The target is a STAS/SEC14 domain-containing protein from Gammaproteobacteria.

Target sequence (residues cited without a prefix): MQHGLNDVELQGNLFICRPKGAFNLEGVTEYETKFAHMAATLKGQVWGILNIYHDYETGGPDVQQRIWSQFNWSANHGCDFIGFVICNPLHEFAAKQTIKGIDIKQMKTFHDEPSAFAWIEQALQEANA

Starting antibody Fv (heavy chain H: and light chain L:, each numbered sequentially): VH: QVQLQESGAEVMKPGASVKISCKATGYIIYFDDIEWVKQRPGHGLEWIGEIHPHFGFIYYNEKFKGKATFTADTSSNTAYMQLSSLTSEDSAVYYCARRRSRPLYWGQGTTLTVSS VL: DIELTQSPATLSVTPGDSVSLSCRASQSIRNNDHWYQQKSHESPRLLIKYVSESLSGIPSRFSGSGSGTDFTLSINSVETEDFGMYFCQQFYTPPLTFGGGTKLEIK

Folding the sequences together gives this model.
């Protein structure tokens, strides 16, 4: 039975991810499938991911490793900018774990969506000009 | 201490196939890209392609499609590249490498000699 | 494919000299220029990533600069251990490509 839902959207060269609830392996696999299909359209572009954690409750260690692997792949394949909209210390910890040891060009955390979108949209516009 | 250990030097005849291994220690290859690069004297460095075992994404440089095949074995933490239908043009040093973002972190290389 | 042209092909210097190695891309790679050192019978070693970012364990005499299509690796006060091949690399767009290399040798 799937636990956790991530509303994944690709707007131009920006992934917008809204994970909700606590994830199991089925939940992260469903997300990975959607992500992979969308990511195939980004050939040769610099792109970004914005993670909006309002309702995110994380997952167990095996889920965390899968999520880490996806972010590692993204950094390897054109993802230069990652933003996190966080609401509590659990979200701050999850964001740190998600990118731990990954060579991200720029990563920022925010407490509101407007600020996060303003930053990453400008960063992506400048990187692709 | 992340380390990539490749299999030893190979001497092969034209028309044969060879499988070069790349064993990782200090990290789990399932979650990372493995790159393959060819180096010939006087011809510089050529990227062959990459595999990401977790997502199953495999990318071959067009120059090497049909020549190279990538696989990975998570139980032994080892990536493999098979080269088919060997010719003298395949004589080279072959590297596996880990990629963290855009730059590469290299194994020690495997020398392949193809001669009649 | 993005072509990287390195110059000079060979650079003969005396230990203590300061040198600059050039890498020119056929089109913009933004900041996706990375530099490797390869000594005889060794695999390449990453020196500088993203034009100018230093790495733990790499001597501070190595530095990088540039943007877009023109990039430079600088070595202040060359030491005898620095002789060897130097390659630039991009992976802004597939396929991943390398420059032809600059050989740094003793005069």
């Amino acid at each position: 039975m799937q636990h956790g839902l991530n509303d994944v959207e690709l707007q131009g060269n920006l992934f917008i991810c809204r994970p909700k609830g606590a994830f199991n392996l089925e939940g992260v696999t469903e997300y990975e499938t959607k992500f992979a299909h969308m990511a195939a359209t980004l050939k040769g572009q610099v792109w970004g991911i914005l993670n909006i954690y309002h309702d995110y409750e994380t997952g167990g260690p095996d889920v965390q490793q899968r999520i880490w692997s996806q972010f590692n792949w993204s950094a390897n394949h054109g993802c230069d900018f990652i933003g996190f909209v966080i609401c509590n210390p659990l979200h701050e910890f999850a964001a740190k774990q998600t990118i731990k040891g990954i060579d991200i060009k720029q990563m920022k955390t925010f407490h509101d969506e407007p600020s996060a979108f303003a930053w990453i949209e400008q960063a992506l516009q400048e990187a692709n000009a | 201490q992340v380390q990539l250990q490749e299999s030893g030097a190979e001497v092969m005849k034209p028309g044969a196939s060879v499988k070069i291994s790349c064993k990782a220690t200090g990290y789990i290859i399932y979650f990372d890209d493995i790159e393959w690069v060819k180096q010939r004297p006087g011809h510089g460095l050529e990227w062959i392609g990459e595999i990401h075992p977790h997502f199953g994404f495999i990318y071959y440089n067009e120059k090497f499609k049909g020549k190279a095949t990538f696989t990975a074995d998570t139980s032994s933490n080892t990536a493999y590249m098979q080269l088919s239908s060997l010719t003298s043009e395949d004589s080279a040093v072959y590297y596996c490498a880990r990629r963290r973002s855009r730059p590469l972190y290299w194994g020690q290389g495997t020398t392949l000699t193809v001669s009649s | 494919d993005i072509e990287l042209t390195q110059s000079p092909a060979t650079l003969s210097v005396t230990p203590g000299d300061s040198v600059s190695l050039s890498c020119r891309a056929s089109q913009s790679i933004r900041n996706n220029d990375h530099w490797y050192q390869q000594k005889s019978h060794e695999s390449p070693r990453l020196l500088i990533k993203y034009v100018s970012e230093s790495l733990s364990g790499i001597p501070s005499r190595f530095s990088g600069s540039g943007s877009g299509t023109d990039f430079t690796l600088s070595i202040n006060s060359v030491e005898t251990e620095d002789f060897g091949m130097y390659f630039c690399q991009q992976f802004y767009t597939p396929p991943l490509t390398f420059g032809g290399g600059t050989k740094l040798e003793i005069k």

All structures and effects on binding described here are computer predictions, not measurements.

## Round 1: H:Asp33, L:Asp33 and L:Tyr92

The first variant has leucine in place of H:Asp33, L:Asp33 and L:Tyr92. H:Asp33, in CDR-H1, hydrogen-bonds to Asn76, L:Tyr92 rests against Val46, and L:Asp33 has no steady target contact.

Together, the mutations are expected to hurt binding. H:Leu33 lies against Trp73, Asn76 and His77 but cannot hydrogen-bond through its side chain, and nearby H:Arg99 loses its bond to His77. L:Leu92 only grazes Val46, while L:Leu33 makes no lasting contact. Disruption of a polar network is a plausible cause, though no single mutation can be blamed.

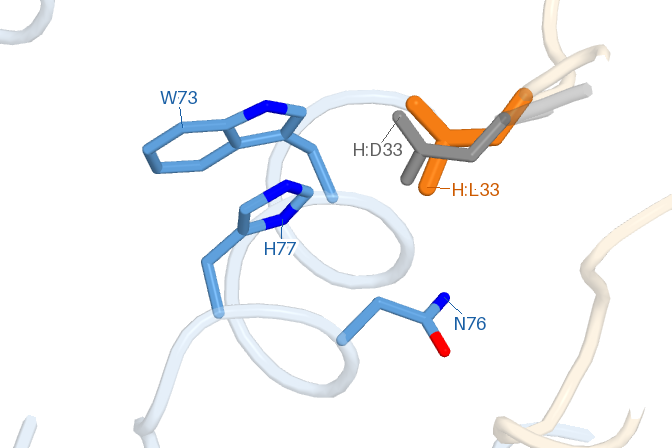
Leucine in place of H:Asp33 beside Trp73, Asn76 and His77, with the old side chain gray, the new one orange and target residues blue. The close-ups each come from a single predicted structure, whose polar contacts are dashed; the text counts only contacts that most of the models share.

## Round 2: H:Arg99

Serine is tried in place of H:Arg99, a CDR-H3 residue that lies against Asn76 and hydrogen-bonds to it and to His77.

The model expects this to hurt. Serine makes no steady contact, the pose shifts, and H:Asp33 loses its bond to Asn76. Arginine's long reach probably anchors the neighboring interactions as well as its own.

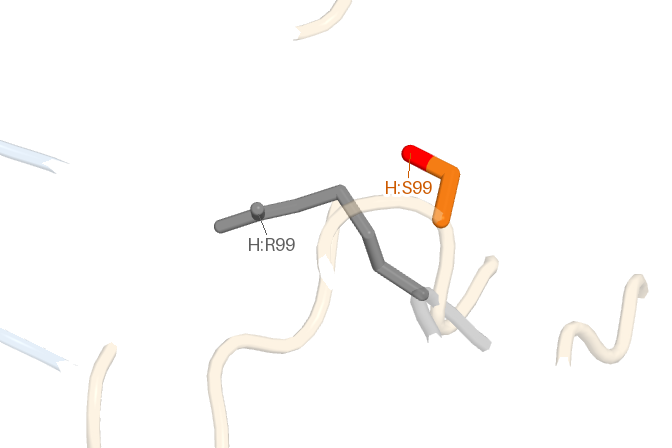
Serine in place of H:Arg99, with the old binder laid onto the new pose and no target residue close enough to draw.

## Round 3: H:Ser101

Here tyrosine stands in place of H:Ser101, which hydrogen-bonds to the backbones of Ala75 and Asp103 and, through its own backbone, to Asn76.

Binding is predicted to suffer. The ring touches Ala75, Ile102 and Asp103, but only the bond to Asn76 survives. A small hydroxyl side chain seems to suit the target's backbone here better than added bulk.

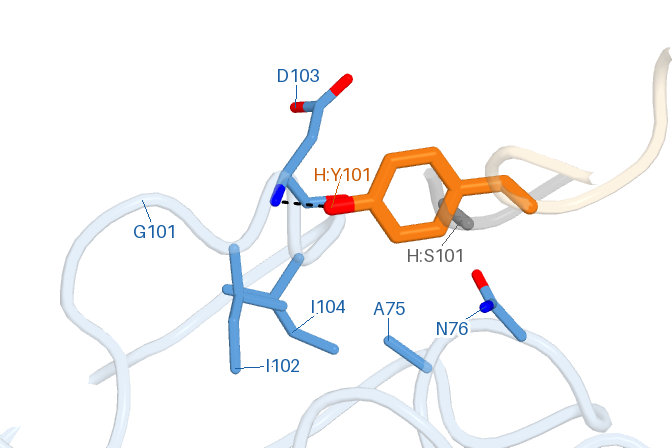
Tyrosine in place of H:Ser101, with Ala75, Asn76 and Gly101 through Ile104.

## Round 4: H:Phe57

This round puts tyrosine in place of H:Phe57, a CDR-H2 residue seated against Ala36 and Trp73.

The added hydroxyl is expected to hurt. Tyrosine keeps Trp73 but trades Ala36 for His77, without gaining a hydrogen bond. The slightly larger ring may fit this nonpolar patch less well.

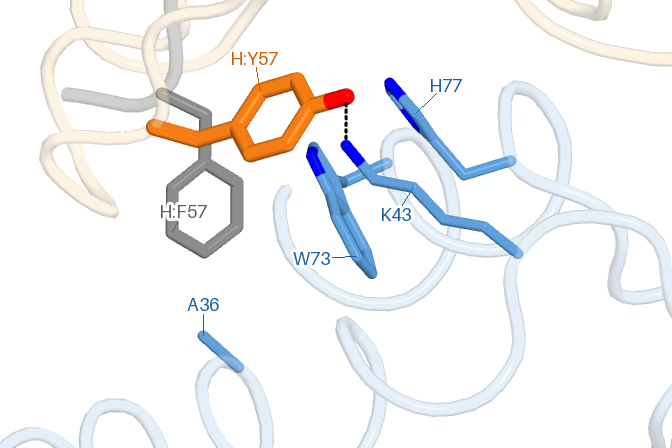
Tyrosine in place of H:Phe57, near Ala36, Lys43, Trp73 and His77.

## Round 5: H:Phe31, H:His54 and L:Tyr50

The mutations are valine in place of H:Phe31, phenylalanine in place of H:His54 and threonine in place of L:Tyr50. H:Phe31 covers Gln65, Trp68 and Ser69; H:His54 hydrogen-bonds to Glu32, Arg66 and Ser69; L:Tyr50 just brushes Asp103.

This combination is expected to hurt badly, and the model cannot place the antibody reliably. Losing a broad ring at H:31 or histidine's polar nitrogens at H:54 could be responsible, but the effects cannot be separated.

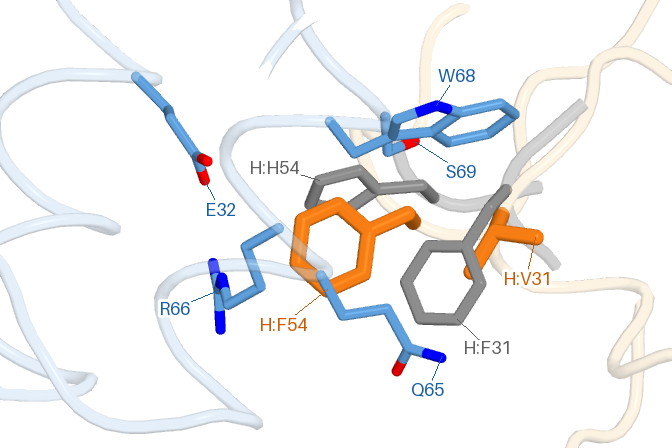
Valine in place of H:Phe31 and phenylalanine in place of H:His54, with Glu32, Gln65, Arg66, Trp68 and Ser69.

## Round 6: H:Asp33, H:Glu50 and H:Arg102

Isoleucine goes in place of H:Asp33, and glycine in place of both H:Glu50 and H:Arg102. The old residues hydrogen-bond to Asn76, hydrogen-bond to His77 and form a salt bridge with Asp80, respectively.

A large loss of binding is predicted, with no dependable pose to inspect. None of the new residues can supply those polar interactions, which may matter collectively.

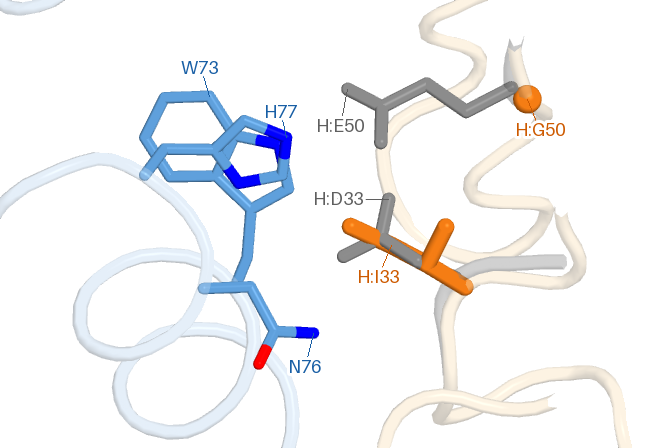
Isoleucine in place of H:Asp33 and glycine in place of H:Glu50, laid onto the earlier design's pose beside Trp73, Asn76 and His77.

## Round 7: H:Glu50, H:Arg100 and L:Phe91

This variant carries leucine in place of H:Glu50, valine in place of H:Arg100 and leucine in place of L:Phe91. H:Glu50 bonds to His77 and H:Arg100 to the Gly101 backbone, while L:Phe91 hardly reaches Asn76.

The set is expected to hurt severely, and the binding arrangement becomes uncertain. Removing hydrogen-bonding groups is again a likely cause, although H:Glu50's share is unknown because it never changes alone.

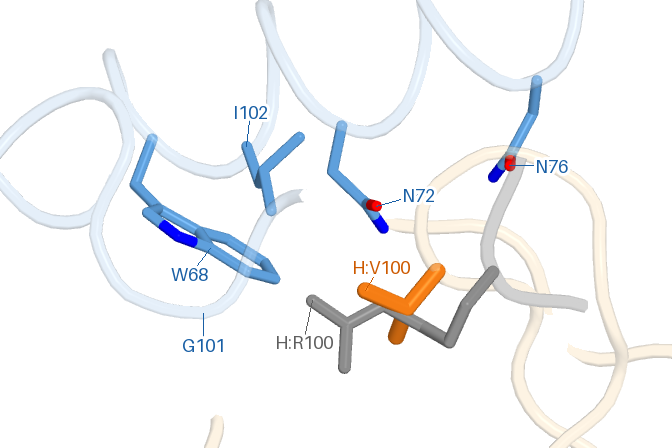
Valine in place of H:Arg100, with Trp68, Asn72, Asn76, Gly101 and Ile102.

## Round 8: H:Arg99

Histidine is tested in place of H:Arg99, the partner of Asn76 and His77.

The mutation is expected to hurt. Histidine finds no stable contact, and although H:Arg100 picks up bonds to Asn76 and His77, it lets go of Gly101. As with serine, H:Asp33 loses Asn76, suggesting that polarity without arginine's length and charge is insufficient.

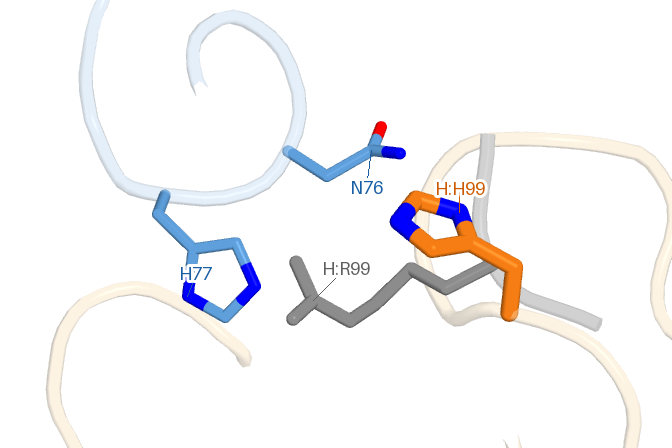
Histidine in place of H:Arg99, beside Asn76 and His77.

## Round 9: H:Phe55

Serine is introduced in place of H:Phe55, whose ring lies against Glu32, Gln70 and Trp73.

This mutation alone is expected to hurt greatly, leaving no trustworthy pose. The ring probably provides central hydrophobic packing that a small polar residue cannot replace.

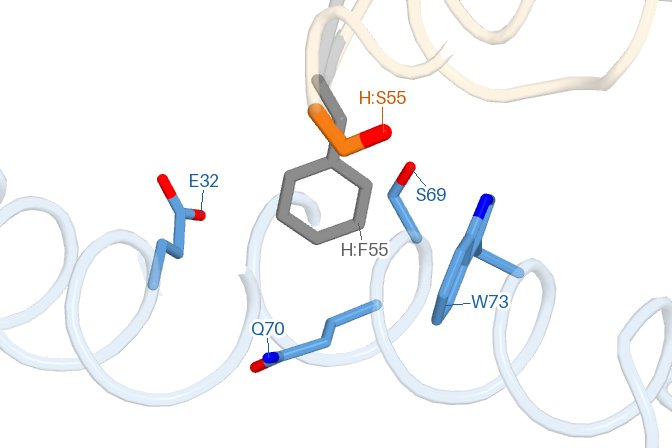
Serine in place of H:Phe55, with Glu32, Ser69, Gln70 and Trp73.

## Round 10: H:Asp32

The mutation is asparagine in place of H:Asp32, which hydrogen-bonds to Asn72.

It is expected to help, and the variant becomes the parent sequence. The bond to Asn72 persists, so the contacts do not explain the gain. A neutral amide may cost less to bury than a carboxylate of the same size.

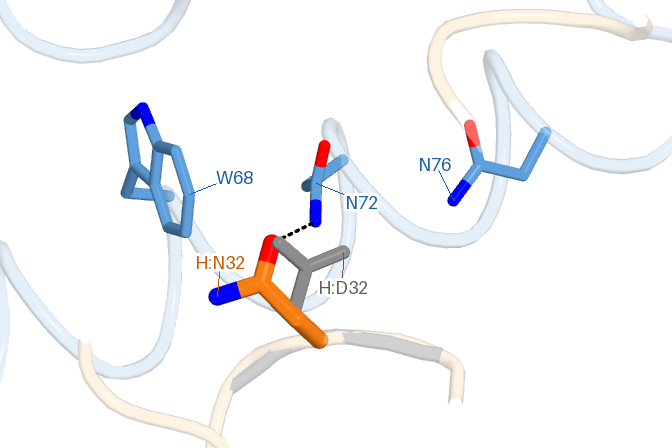
Asparagine in place of H:Asp32, near Trp68, Asn72 and Asn76.

## Round 11: H:Phe31, L:Tyr50 and L:Tyr92

This round combines tyrosine in place of H:Phe31, tryptophan in place of L:Tyr50 and leucine in place of L:Tyr92. In the parent sequence, H:Phe31 covers Gln65, Trp68 and Ser69, L:Tyr50 now meets Lys105, and L:Tyr92 touches Val46.

The model expects the combination to help, and all three mutations are carried forward. H:Tyr31 keeps the packing and regains a backbone bond to Ser69 seen in the starting design. L:Trp50 stays against Lys105, while L:Leu92 loses Val46. The larger rings may cover the target better, but neither can be credited individually.

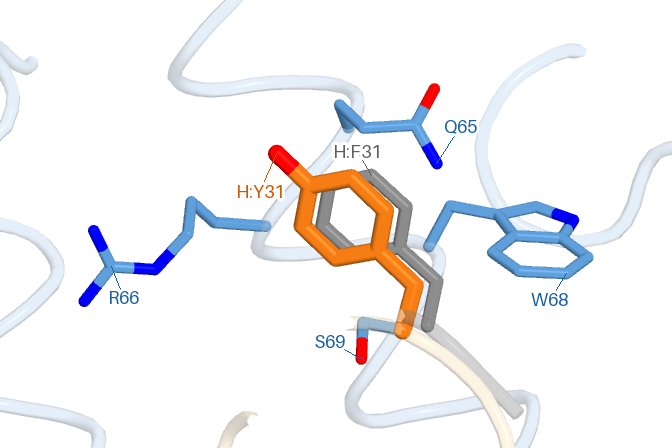
Tyrosine in place of H:Phe31, with Gln65, Arg66, Trp68 and Ser69.

## Round 12: H:Phe57

Tryptophan goes in place of H:Phe57, against Ala36 and Trp73.

The prediction is that this hurts. Tryptophan keeps both contacts and reaches Phe35, but H:Phe55 loses the contact it has with Phe35 in the parent sequence. Together with the tyrosine result, this suggests little room for anything larger than phenylalanine.

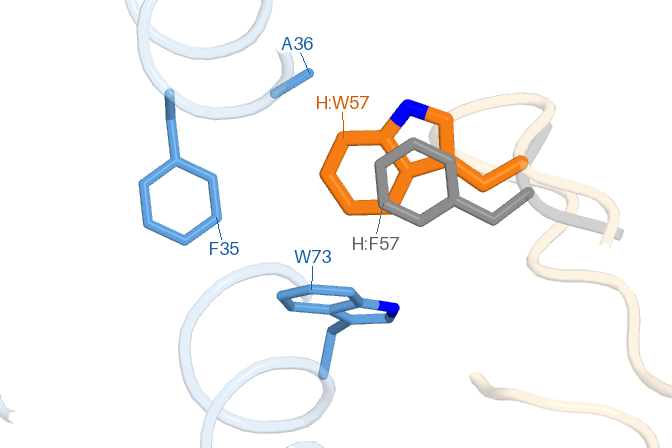
Tryptophan in place of H:Phe57, beside Phe35, Ala36 and Trp73.

## Round 13: H:His52

Phenylalanine is tried in place of H:His52, which leans on Trp73 without hydrogen-bonding to the target.

This is expected to help and joins the parent sequence. The new ring stays on Trp73 and H:Phe55 gains Ala36, although H:Tyr31 loses Trp68 and its bond to Ser69. A nonpolar ring probably suits the tryptophan surface better than an imidazole lacking a polar partner.

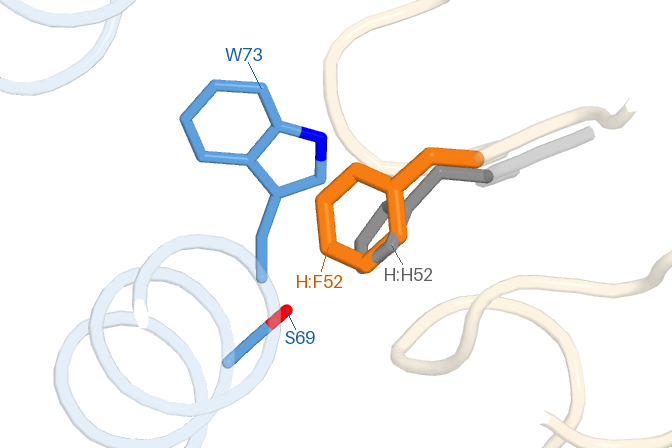
Phenylalanine in place of H:His52, with Ser69 and Trp73.

## Round 14: H:Asn32

The variant has tyrosine in place of H:Asn32, the hydrogen-bond partner of Asn72.

Tyrosine is expected to hurt, so asparagine stays. The ring contacts Trp68 instead of bonding to Asn72, while H:Tyr31 loses its bond to Asn72 and H:Asp33 its bond to Asn76. The site appears to prefer a compact polar residue.

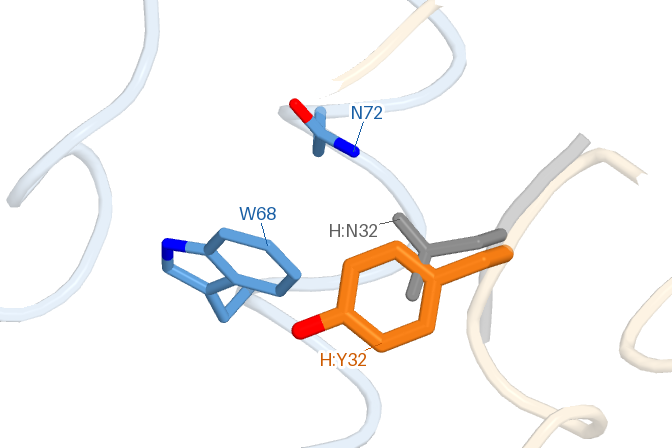
Tyrosine in place of H:Asn32, near Trp68 and Asn72.

## The resulting design

The best design is that of round 13, carrying H:Tyr31, H:Asn32, H:Phe52, L:Trp50 and L:Leu92. It is predicted to bind far better than the starting antibody, with a confidently modelled interface.

Final sequence: VH: QVQLQESGAEVMKPGASVKISCKATGYIIYYNDIEWVKQRPGHGLEWIGEIFPHFGFIYYNEKFKGKATFTADTSSNTAYMQLSSLTSEDSAVYYCARRRSRPLYWGQGTTLTVSS VL: DIELTQSPATLSVTPGDSVSLSCRASQSIRNNDHWYQQKSHESPRLLIKWVSESLSGIPSRFSGSGSGTDFTLSINSVETEDFGMYFCQQFLTPPLTFGGGTKLEIK

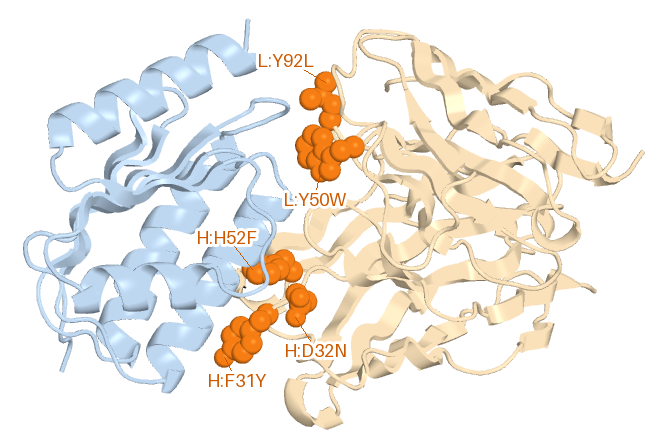
The whole final complex, with the target pale blue, the binder pale orange and side chains that differ from the start as orange spheres.

## What the target favors

The predictions favor phenylalanines at H:52, H:55 and H:57 around Trp73. Beside this aromatic cluster, they favor a polar network: a neutral amide at H:32 for Asn72, a long arginine at H:99 for Asn76 and a small serine at H:101 for the Asp103 backbone.

Evidence from combined mutations is less direct, but supports aromatic rings at H:31 and L:50 and keeping H:Asp33, H:Glu50, H:His54, H:Arg100 and H:Arg102 with their polar partners.

The predictions argue against shrinking H:55, enlarging H:57, shortening H:99 or putting bulky rings at H:32 and H:101. On this target, extra packing is not expected to repay the hydrogen bonds it displaces.